# Reading a Nanobody Interface on an XRE Family Regulator, Change by Change

A glutamate gives this binding site its character. It sits in a loop between helices, carries a negative charge, and has nonpolar and aromatic residues nearby. A binder here has to deal with charge and grease together.

The target is an XRE family transcriptional regulator from bacteria, and the sequence may be one domain of it. The binder is a nanobody, which meets its target mainly through three loops, CDR1, CDR2 and CDR3. All structures and binding effects described here are computed, not measured, and whether any of these designs really binds is unknown.

Target sequence: MIVYDKFWETMKRCEESTYTLINHYNISSGTIDRIRKGQGITTAKLDDFCQIFHCRVEDLITYVEPADGEPHSPYSEKSPK

Starting nanobody: QVQLQESGGGLVQAGGSLRLSCAASGSTFSRNRVGWYRQAPGKEREFVATIYIFGNTKYADSVKGRFTISRDNAKNTVYLQMNSLKPEDTAVYYCAVRGGPDSSYGELYYYWGQGTQVTVSS

Predicted starting complex, target first:
Amino acid sequence: MIVYDKFWETMKRCEESTYTLINHYNISSGTIDRIRKGQGITTAKLDDFCQIFHCRVEDLITYVEPADGEPHSPYSEKSPK
Amino acid sequence: QVQLQESGGGLVQAGGSLRLSCAASGSTFSRNRVGWYRQAPGKEREFVATIYIFGNTKYADSVKGRFTISRDNAKNTVYLQMNSLKPEDTAVYYCAVRGGPDSSYGELYYYWGQGTQVTVSS
């Protein structure tokens, strides 16, 4: 699954806030809410954040392996253990 | 690297107008937040105006309605149009470009111009 832990760290280090993102960069409050809830955003929005923060995508998101028994892909298979 | 050159300063009577320019070499302003700051003798540098990478602007309360920041991407130049000038606007005006963190996710860094003197006589 994709997590946004680094997004918040990067925002803080860039001296930005949810207020400045919404009011100075026209990021929608809905986009901020999706990030806060750990929901998906478009790659176009990732591009916007990379421009605002002068950062790389890996400074915004991380892939974390799903826990056993909770697959996130239709190609996940259960193997004999 | 960004090298910045301010111009357009000078002596003007109160109520007059000036247009400051900040030209950049080695980089473009289109992907950077650019601001104007000023410093009067014996005072700390203070914020005047900013233009953000997506076009929004912000002004210090003391200059709202009188000053306008704008960007010309074709000329790689940011302007500060200063109208209805007052003696308290007398200062050295600096443009600044906010650099981003480096690829190692470092701290914010500012590039500063040399400054241009604005003097407003009563």

Residues are numbered sequentially along each chain shown, not by an antibody numbering scheme. The opening glutamate is the target's Glu16. In the starting model, the binder's Arg33 (CDR1) and Arg98 (CDR3) both form salt bridges with it. The binder's CDR2 covers the target's His24, Tyr25 and Ile52, while CDR3 also reaches Cys14, Glu15 and His54. Each trial below is compared with the parent, the best design so far.

## Trial 1: phenylalanine 54 to glutamate

This change is in CDR2. The modelled interaction gets weaker, so the starting design remains the parent. Phe54 packs against the target's Tyr25, Asp48, Gln51 and Ile52, and the model gives no dependable placement for Glu54. A likely reason is that glutamate swaps an aromatic ring for a negative charge, close to the target's own Asp48.

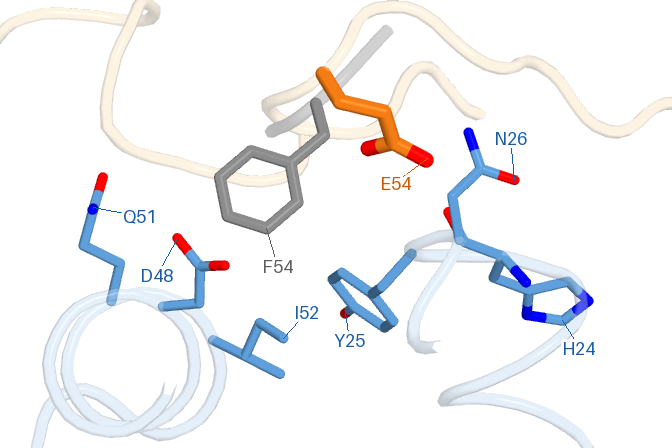
Phenylalanine 54 (gray) to glutamate (orange), laid onto the parent's pose, with target residues including Tyr25, Asp48 and Ile52 in blue. Throughout, dashed lines are the polar contacts of just the one model drawn; a bond that most other predictions lack is treated as absent in the text.

## Trial 2: proline 101 to aspartate

Here the change falls in CDR3. It is predicted to weaken binding, and the parent stays. Pro101 packs on the target's Cys14 and His54, contacts that cannot be traced with confidence once aspartate takes its place. Putting a charge where a compact nonpolar ring had been probably costs some of that packing.

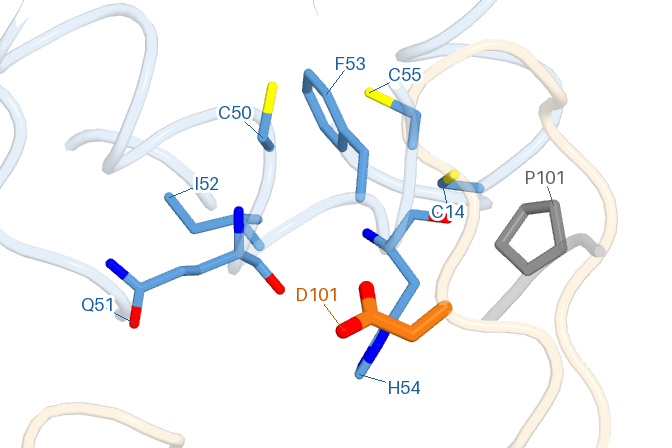
Proline 101 to aspartate, laid onto the parent's pose, with target residues including Cys14, His54 and Cys55.

## Trial 3: isoleucine 53 to phenylalanine, arginine 98 to threonine, tyrosine 105 to phenylalanine, leucine 108 to serine

One change is in CDR2 and three are in CDR3. Predicted binding is weaker, and the parent is kept. Ile53 packs on the target's Tyr25, Gln51 and Ile52. Arg98 bonds to the backbone of Cys14 and Ile52 and pairs with Glu16, Leu108 packs on Cys14 and Glu15, and Tyr105 has no steady contact. None of the replacements is placed reliably. Threonine has no charge to offer Glu16, which may matter, but the trial cannot separate the four changes.

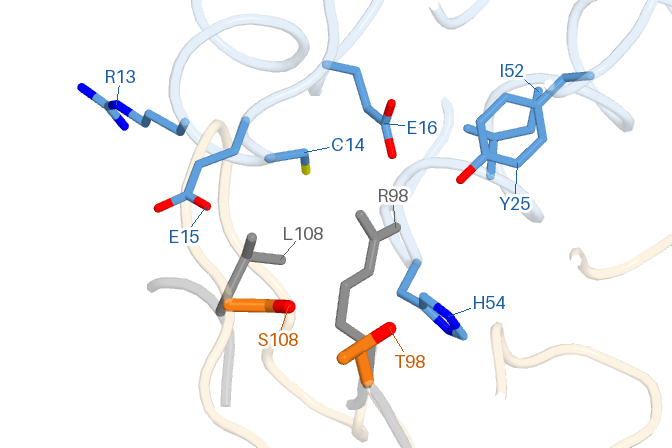
Arginine 98 to threonine and leucine 108 to serine, laid onto the parent's pose, with target residues including Cys14, Glu15 and Glu16.

## Trial 4: asparagine 56 to aspartate

This single change is in CDR2. It is predicted to strengthen binding, and the variant becomes the parent. Asn56 hydrogen-bonds to the backbone of the target's Asn23 and His24 and to Asn26, and packs on His24. Asp56 gives up the first set of bonds but hydrogen-bonds to His24 and still packs on it. A negative charge may suit histidine, which can carry a positive one.

The whole pose also shifts. Arg33 gains bonds to the backbone of Cys14 and Glu15, and Phe54 now packs on Asn26. Tyr52 loses its hydrogen bond to His24, and Ile53 no longer packs on Gln51 or Ile52.

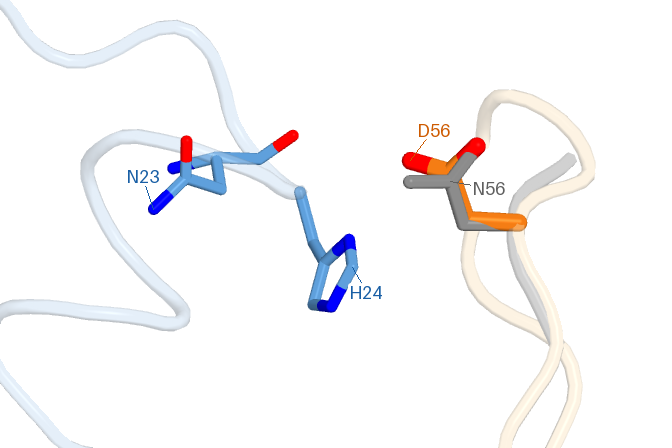
Asparagine 56 to aspartate, with the old binder laid onto the new pose, beside the target's Asn23 and His24.

## Trial 5: arginine 98 to isoleucine

The CDR3 arginine is changed again, this time alone. The modelled interaction gets much weaker, and the parent is retained. In this parent, Arg98 bonds to the backbone of Cys14 and Ile52 and to Tyr25, packs on Cys14, and forms the salt bridge with Glu16. Isoleucine, whose own position is uncertain in the model, has a side chain that can neither hydrogen-bond nor carry charge, which plausibly explains the size of the loss.

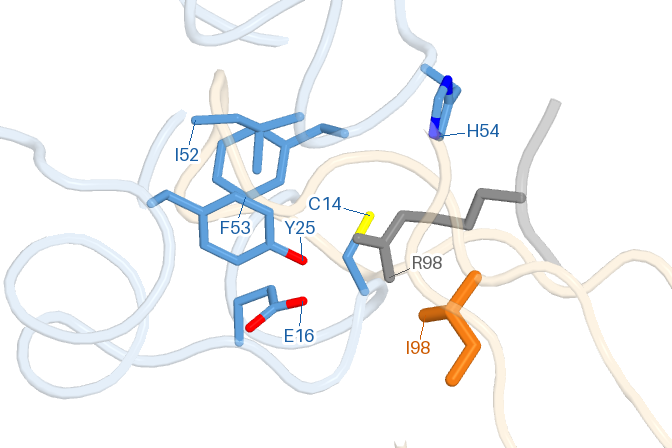
Arginine 98 to isoleucine, laid onto the parent's pose, with target residues including Cys14, Glu16, Tyr25 and Ile52.

## Trial 6: serine 104 to arginine

This change is also in CDR3. Predicted binding is essentially unchanged, and the parent stays. Neither Ser104 nor Arg104 makes a steady contact with the target, which fits the flat result.

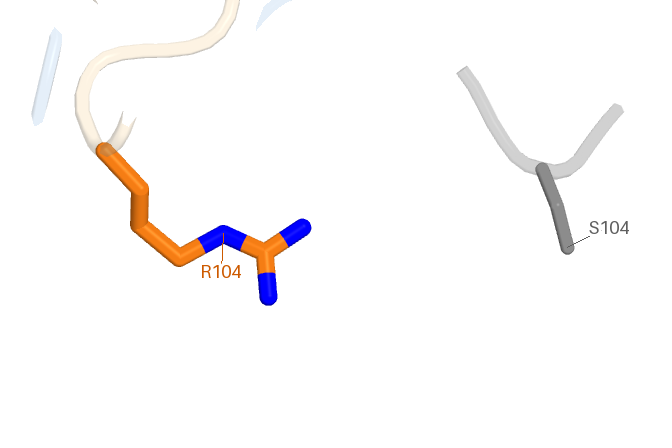
Serine 104 to arginine, with the old binder laid onto the new pose and no target residue close enough to be drawn.

## Trial 7: phenylalanine 54 to aspartate, tyrosine 110 to valine

One change is in CDR2, the other in CDR3. Together they are predicted to weaken binding, so the parent holds. Phe54 packs on the target's Tyr25 and Asn26, and Tyr110 hydrogen-bonds to Glu15; the model settles on no clear contacts for either replacement. Valine's side chain cannot hydrogen-bond and aspartate has no ring, so either change could contribute.

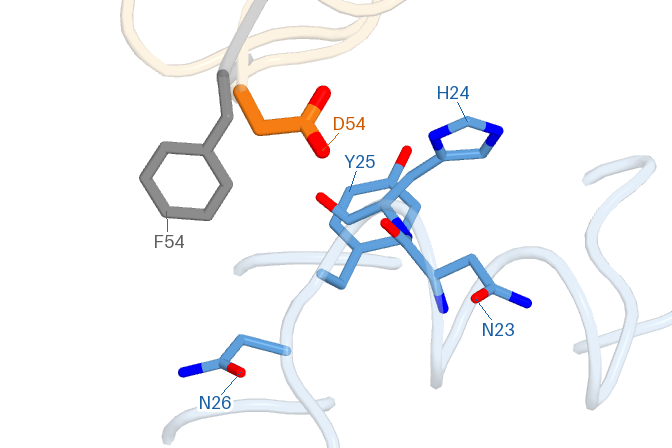
Phenylalanine 54 to aspartate, with the target's Asn23, His24, Tyr25 and Asn26.

## Trial 8: proline 101 to tyrosine, tyrosine 110 to arginine

Both changes are in CDR3. Predicted binding is weaker, and the parent remains. Pro101 only grazes the target's His54 in this pose, while Tyr110 hydrogen-bonds to Glu15. Neither new side chain has a trustworthy position. On charge alone, arginine should suit Glu15, so the contacts do not really explain this result.

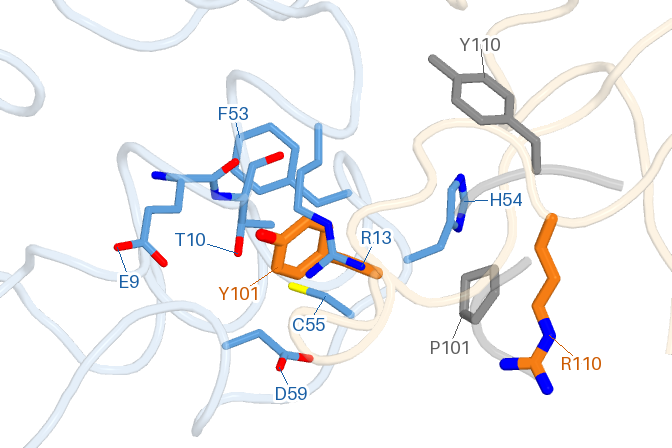
Proline 101 to tyrosine and tyrosine 110 to arginine, laid onto the parent's pose, with target residues including Arg13, His54 and Cys55.

## Trial 9: asparagine 32 to histidine

The change is in CDR1. The modelled interaction gets stronger, and this variant is the new parent. Asn32 hydrogen-bonds to the target's His54, whereas His32 packs on it, perhaps because two aromatic rings offer each other more surface. Nearby, the backbone of Arg31 gains a hydrogen bond to His54, and the Arg98 side chain gains one to the backbone of Phe53.

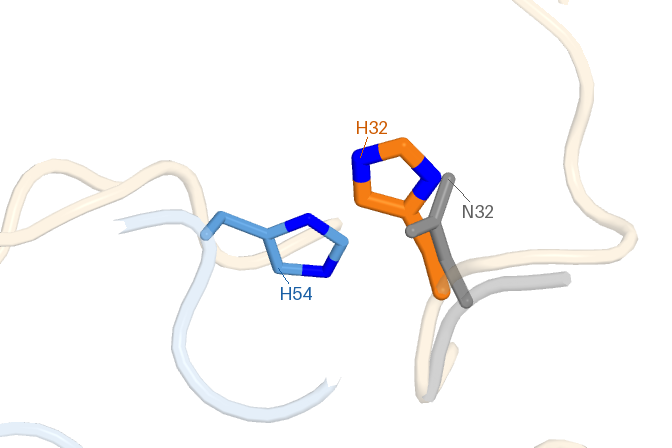
Asparagine 32 to histidine beside the target's His54.

## Trial 10: lysine 58 to glutamate, tyrosine 105 to serine, leucine 108 to valine, tyrosine 110 to tryptophan

Lys58 is in CDR2 and the other three are in CDR3. The combination is predicted to strengthen binding, and all four changes carry forward. Glu58 hydrogen-bonds to the target's His24, where Lys58 had no steady contact. Ser105 comes marginally near Arg13, which Tyr105 did not. Val108 keeps the packing on Arg13 but not Leu108's contacts with Cys14 and Glu15. Trp110 keeps the hydrogen bond to Glu15 and adds packing, as its larger aromatic surface might allow.

There are losses too: Arg33's bond to the backbone of Cys14 and Arg98's salt bridge with Glu16. The trial does not show which change matters most.

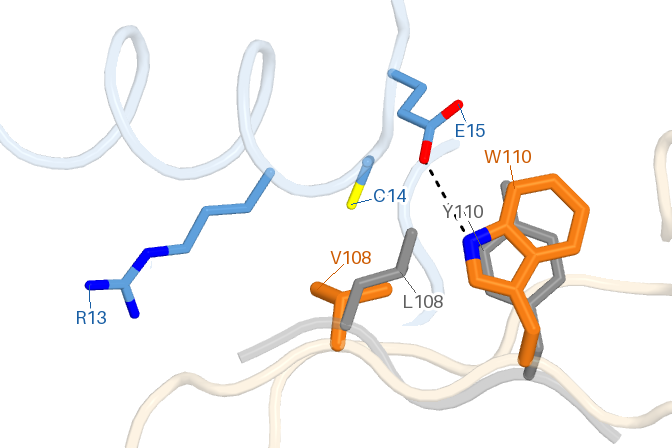
Leucine 108 to valine and tyrosine 110 to tryptophan, with the target's Arg13, Cys14 and Glu15.

## Trial 11: arginine 31 to lysine, glycine 100 to aspartate

These changes are in CDR1 and CDR3. Predicted binding is weaker, and the parent stays. Arg31 hydrogen-bonds to the target's Gln51, and its backbone bonds to His54; Lys31 merely grazes His54. Gly100 lightly touches Phe53 and His54, while Asp100 hydrogen-bonds to His54 and packs on it.

Arg33 and Tyr52 gain packing on Glu16, and Phe54 on Gln51. Against that, His32 loses its packing on His54, Phe54 leaves Asn26, and Glu58 loses its bond to His24. The new contacts apparently do not repay the lost ones.

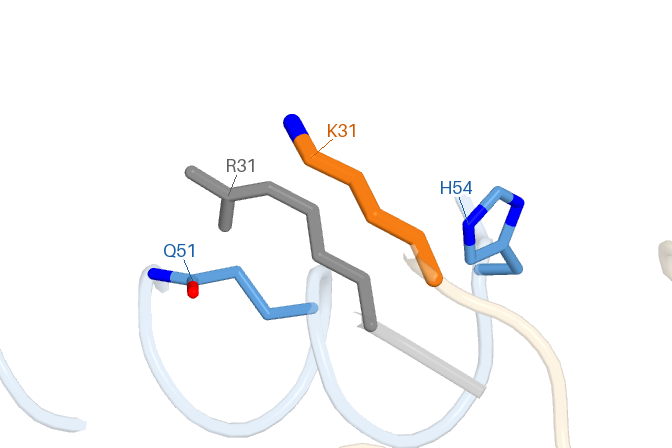
Arginine 31 to lysine, with the target's Gln51 and His54.

## Trial 12: arginine 33 to alanine, glycine 106 to arginine

One change is in CDR1, the other in CDR3. Predicted binding is much weaker, and the parent is kept. Arg33 bonds to the backbone of the target's Glu15 and forms a salt bridge with Glu16, while the backbone of Gly106 hydrogen-bonds to Arg13. The replacements have no well-defined contacts. Alanine cannot pair with Glu16's charge, though the pair of changes leaves the blame undivided.

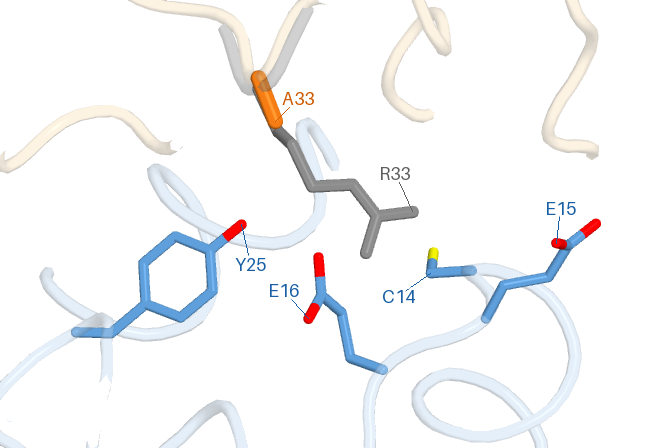
Arginine 33 to alanine, laid onto the parent's pose, with the target's Cys14, Glu15, Glu16 and Tyr25.

## Trial 13: serine 104 to arginine

The change from trial 6 is repeated on the newer parent. Predicted binding again stays about level, and the parent does not change. Position 104 still has no steady contact with the target, before or after.

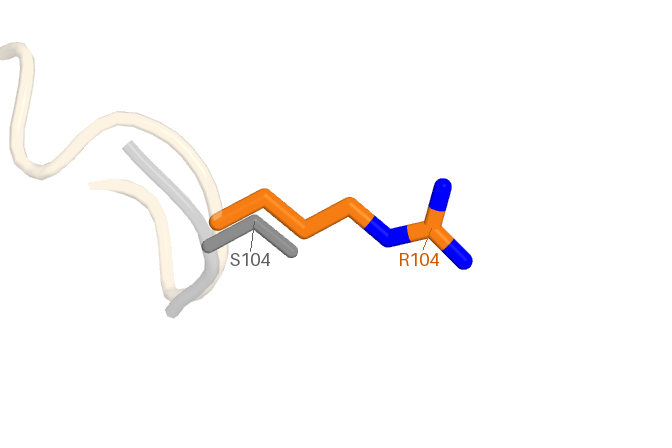
Serine 104 to arginine on the newer parent, with no target residue close enough to be drawn.

## Trial 14: phenylalanine 29 to leucine, isoleucine 53 to glycine

Position 29 is in CDR1 and position 53 in CDR2. The pair is predicted to strengthen binding, and the variant becomes the parent. Residue 29 has no steady contact in either form. Ile53 packs on the target's Tyr25, and Gly53 only skims it.

The gains lie elsewhere: Phe54 packs on Gln51 and Ile52, and Arg98 regains its salt bridge with Glu16. Phe54's contact with Asn26, Glu58's bond to His24 and Arg98's bond to the backbone of Phe53 are lost. Glycine's small size may give Phe54 room to settle, but the two changes are not separated.

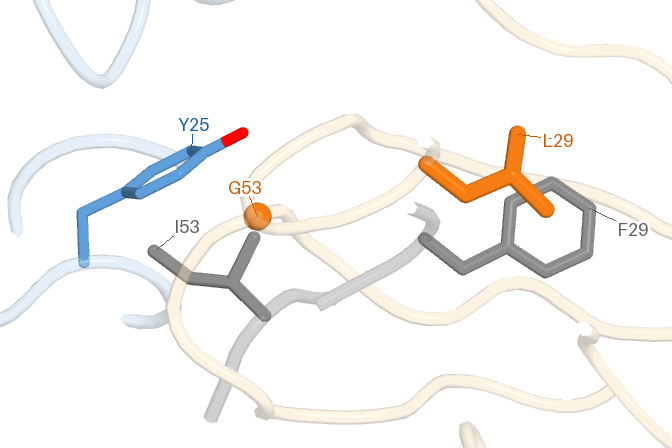
Phenylalanine 29 to leucine and isoleucine 53 to glycine, with the target's Tyr25.

## Trial 15: tyrosine 52 to asparagine, proline 101 to isoleucine

These changes are in CDR2 and CDR3. The modelled interaction gets much weaker, and the parent stays. Tyr52 packs on the target's His24 and Tyr25, and Pro101 on Cys55; both replacements lack a convincing placement. Asparagine has no aromatic ring to lay against His24 and Tyr25, a plausible part of the loss. Isoleucine is itself nonpolar, so polarity does not explain any cost at position 101.

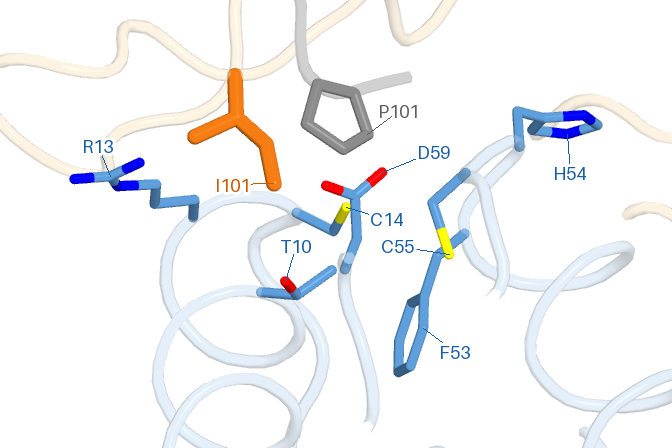
Proline 101 to isoleucine, laid onto the parent's pose, with target residues including Cys14, His54 and Cys55.

## Trial 16: glycine 99 to aspartate, serine 103 to glutamate, glutamate 107 to tyrosine, valine 108 to alanine

All four changes are in CDR3. Together they are predicted to weaken binding greatly, and the parent is retained. Gly99 brushes the target's Phe53, and Asp99 brushes His54 instead. The backbone of Ser103 hydrogen-bonds to Arg56, a contact missing with Glu103. Tyr107 packs on Arg13, which Glu107 only skirted. Val108 packs on Arg13 and Cys14; Ala108 keeps Cys14 and forms a backbone-to-backbone bond with Arg13. The lost bond to Arg56 is the clearest cost, but these contacts do not account for so large a drop.

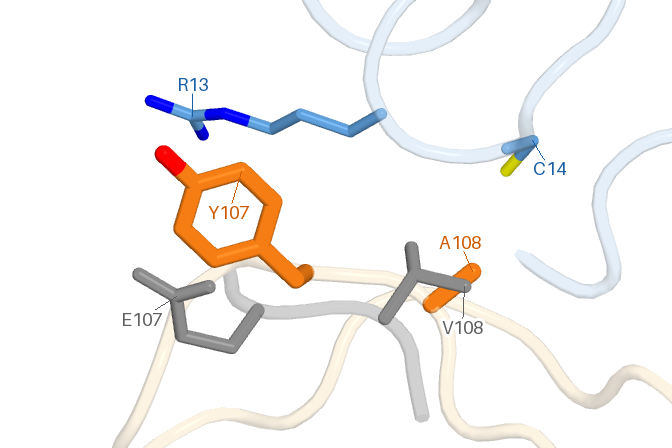
Glutamate 107 to tyrosine and valine 108 to alanine, with the target's Arg13 and Cys14.

## Trial 17: tyrosine 52 to asparagine, glutamate 58 to glutamine, glycine 100 to lysine, serine 103 to aspartate

Two changes are in CDR2 and two in CDR3. Predicted binding is much weaker, and the parent stands. Tyr52 packs on the target's His24 and Tyr25, Glu58 lightly touches His24, Gly100 skims Phe53 and His54, and the backbone of Ser103 bonds to Arg56. None of these contacts can be followed reliably in the variant. The loss of Tyr52's aromatic ring is again a reasonable suspect, though not an isolated one.

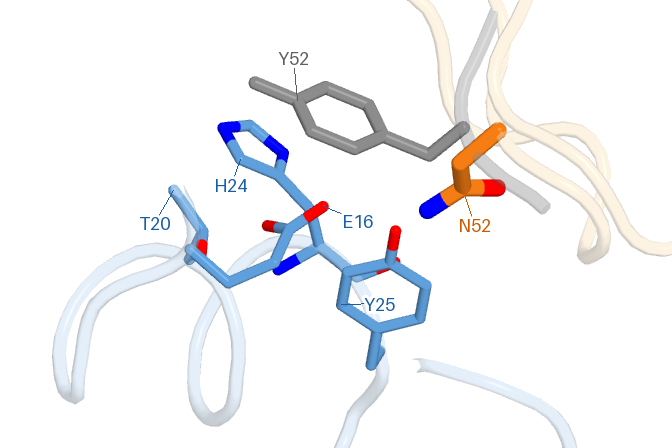
Tyrosine 52 to asparagine, laid onto the parent's pose, with the target's Glu16, Thr20, His24 and Tyr25.

## The best design

The overall best is the variant from trial 14, which also carries the changes kept from trials 4, 9 and 10. Its predicted binding is much stronger than the starting design's, and its modelled interface is held with moderate confidence.

Final nanobody: QVQLQESGGGLVQAGGSLRLSCAASGSTLSRHRVGWYRQAPGKEREFVATIYGFGDTEYADSVKGRFTISRDNAKNTVYLQMNSLKPEDTAVYYCAVRGGPDSSSGEVYWYWGQGTQVTVSS

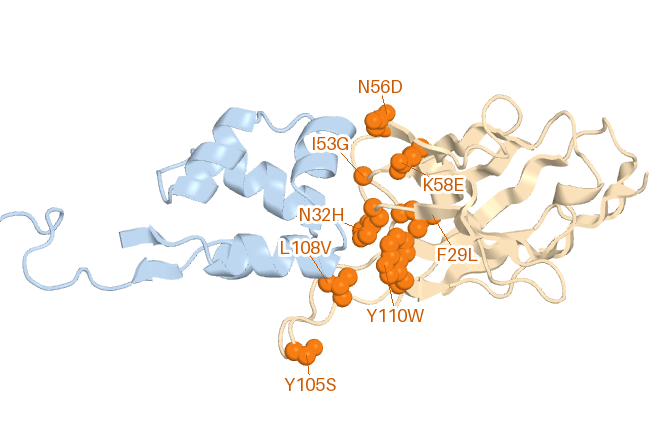
The whole final complex, with the target in pale blue, the binder in pale orange, and the side chains that differ from the start as orange spheres.

## What this target wants from a binder

The predictions favor positive charge facing the target's Glu16. Arg98 has the firmest support, since replacing it alone with isoleucine costs a great deal; it also bonds to the backbone of Cys14 and Ile52. Arg33 appears to share this role, but it was only tested alongside a change at position 106.

Around His24, Tyr25 and Ile52, the predictions favor aromatic side chains. Phe54 should stay: glutamate alone weakens predicted binding, and aspartate does no better in a pair. Tyr52 looks important too, though asparagine was only tried there in combinations. Aspartate at 56, tested alone, suits His24, and histidine at 32, also tested alone, suits His54.

Elsewhere the evidence is softer. Proline is the best residue tried at 101, where aspartate alone is unfavorable and tyrosine and isoleucine both appear in losing combinations. Tryptophan at 110, valine at 108 and glycine at 53 all arrived in winning groups, so their separate worth is unknown. Acidic residues at 103 appear only in strongly losing groups, which makes serine the safer choice. Position 104 tolerates arginine without gain or loss.

What to avoid, then, is an acidic side chain at 54 or 101, or the loss of the arginine at 98. A new contact is also no guarantee: aspartate at 100 gained a bond to His54 in a design whose predicted binding still weakened.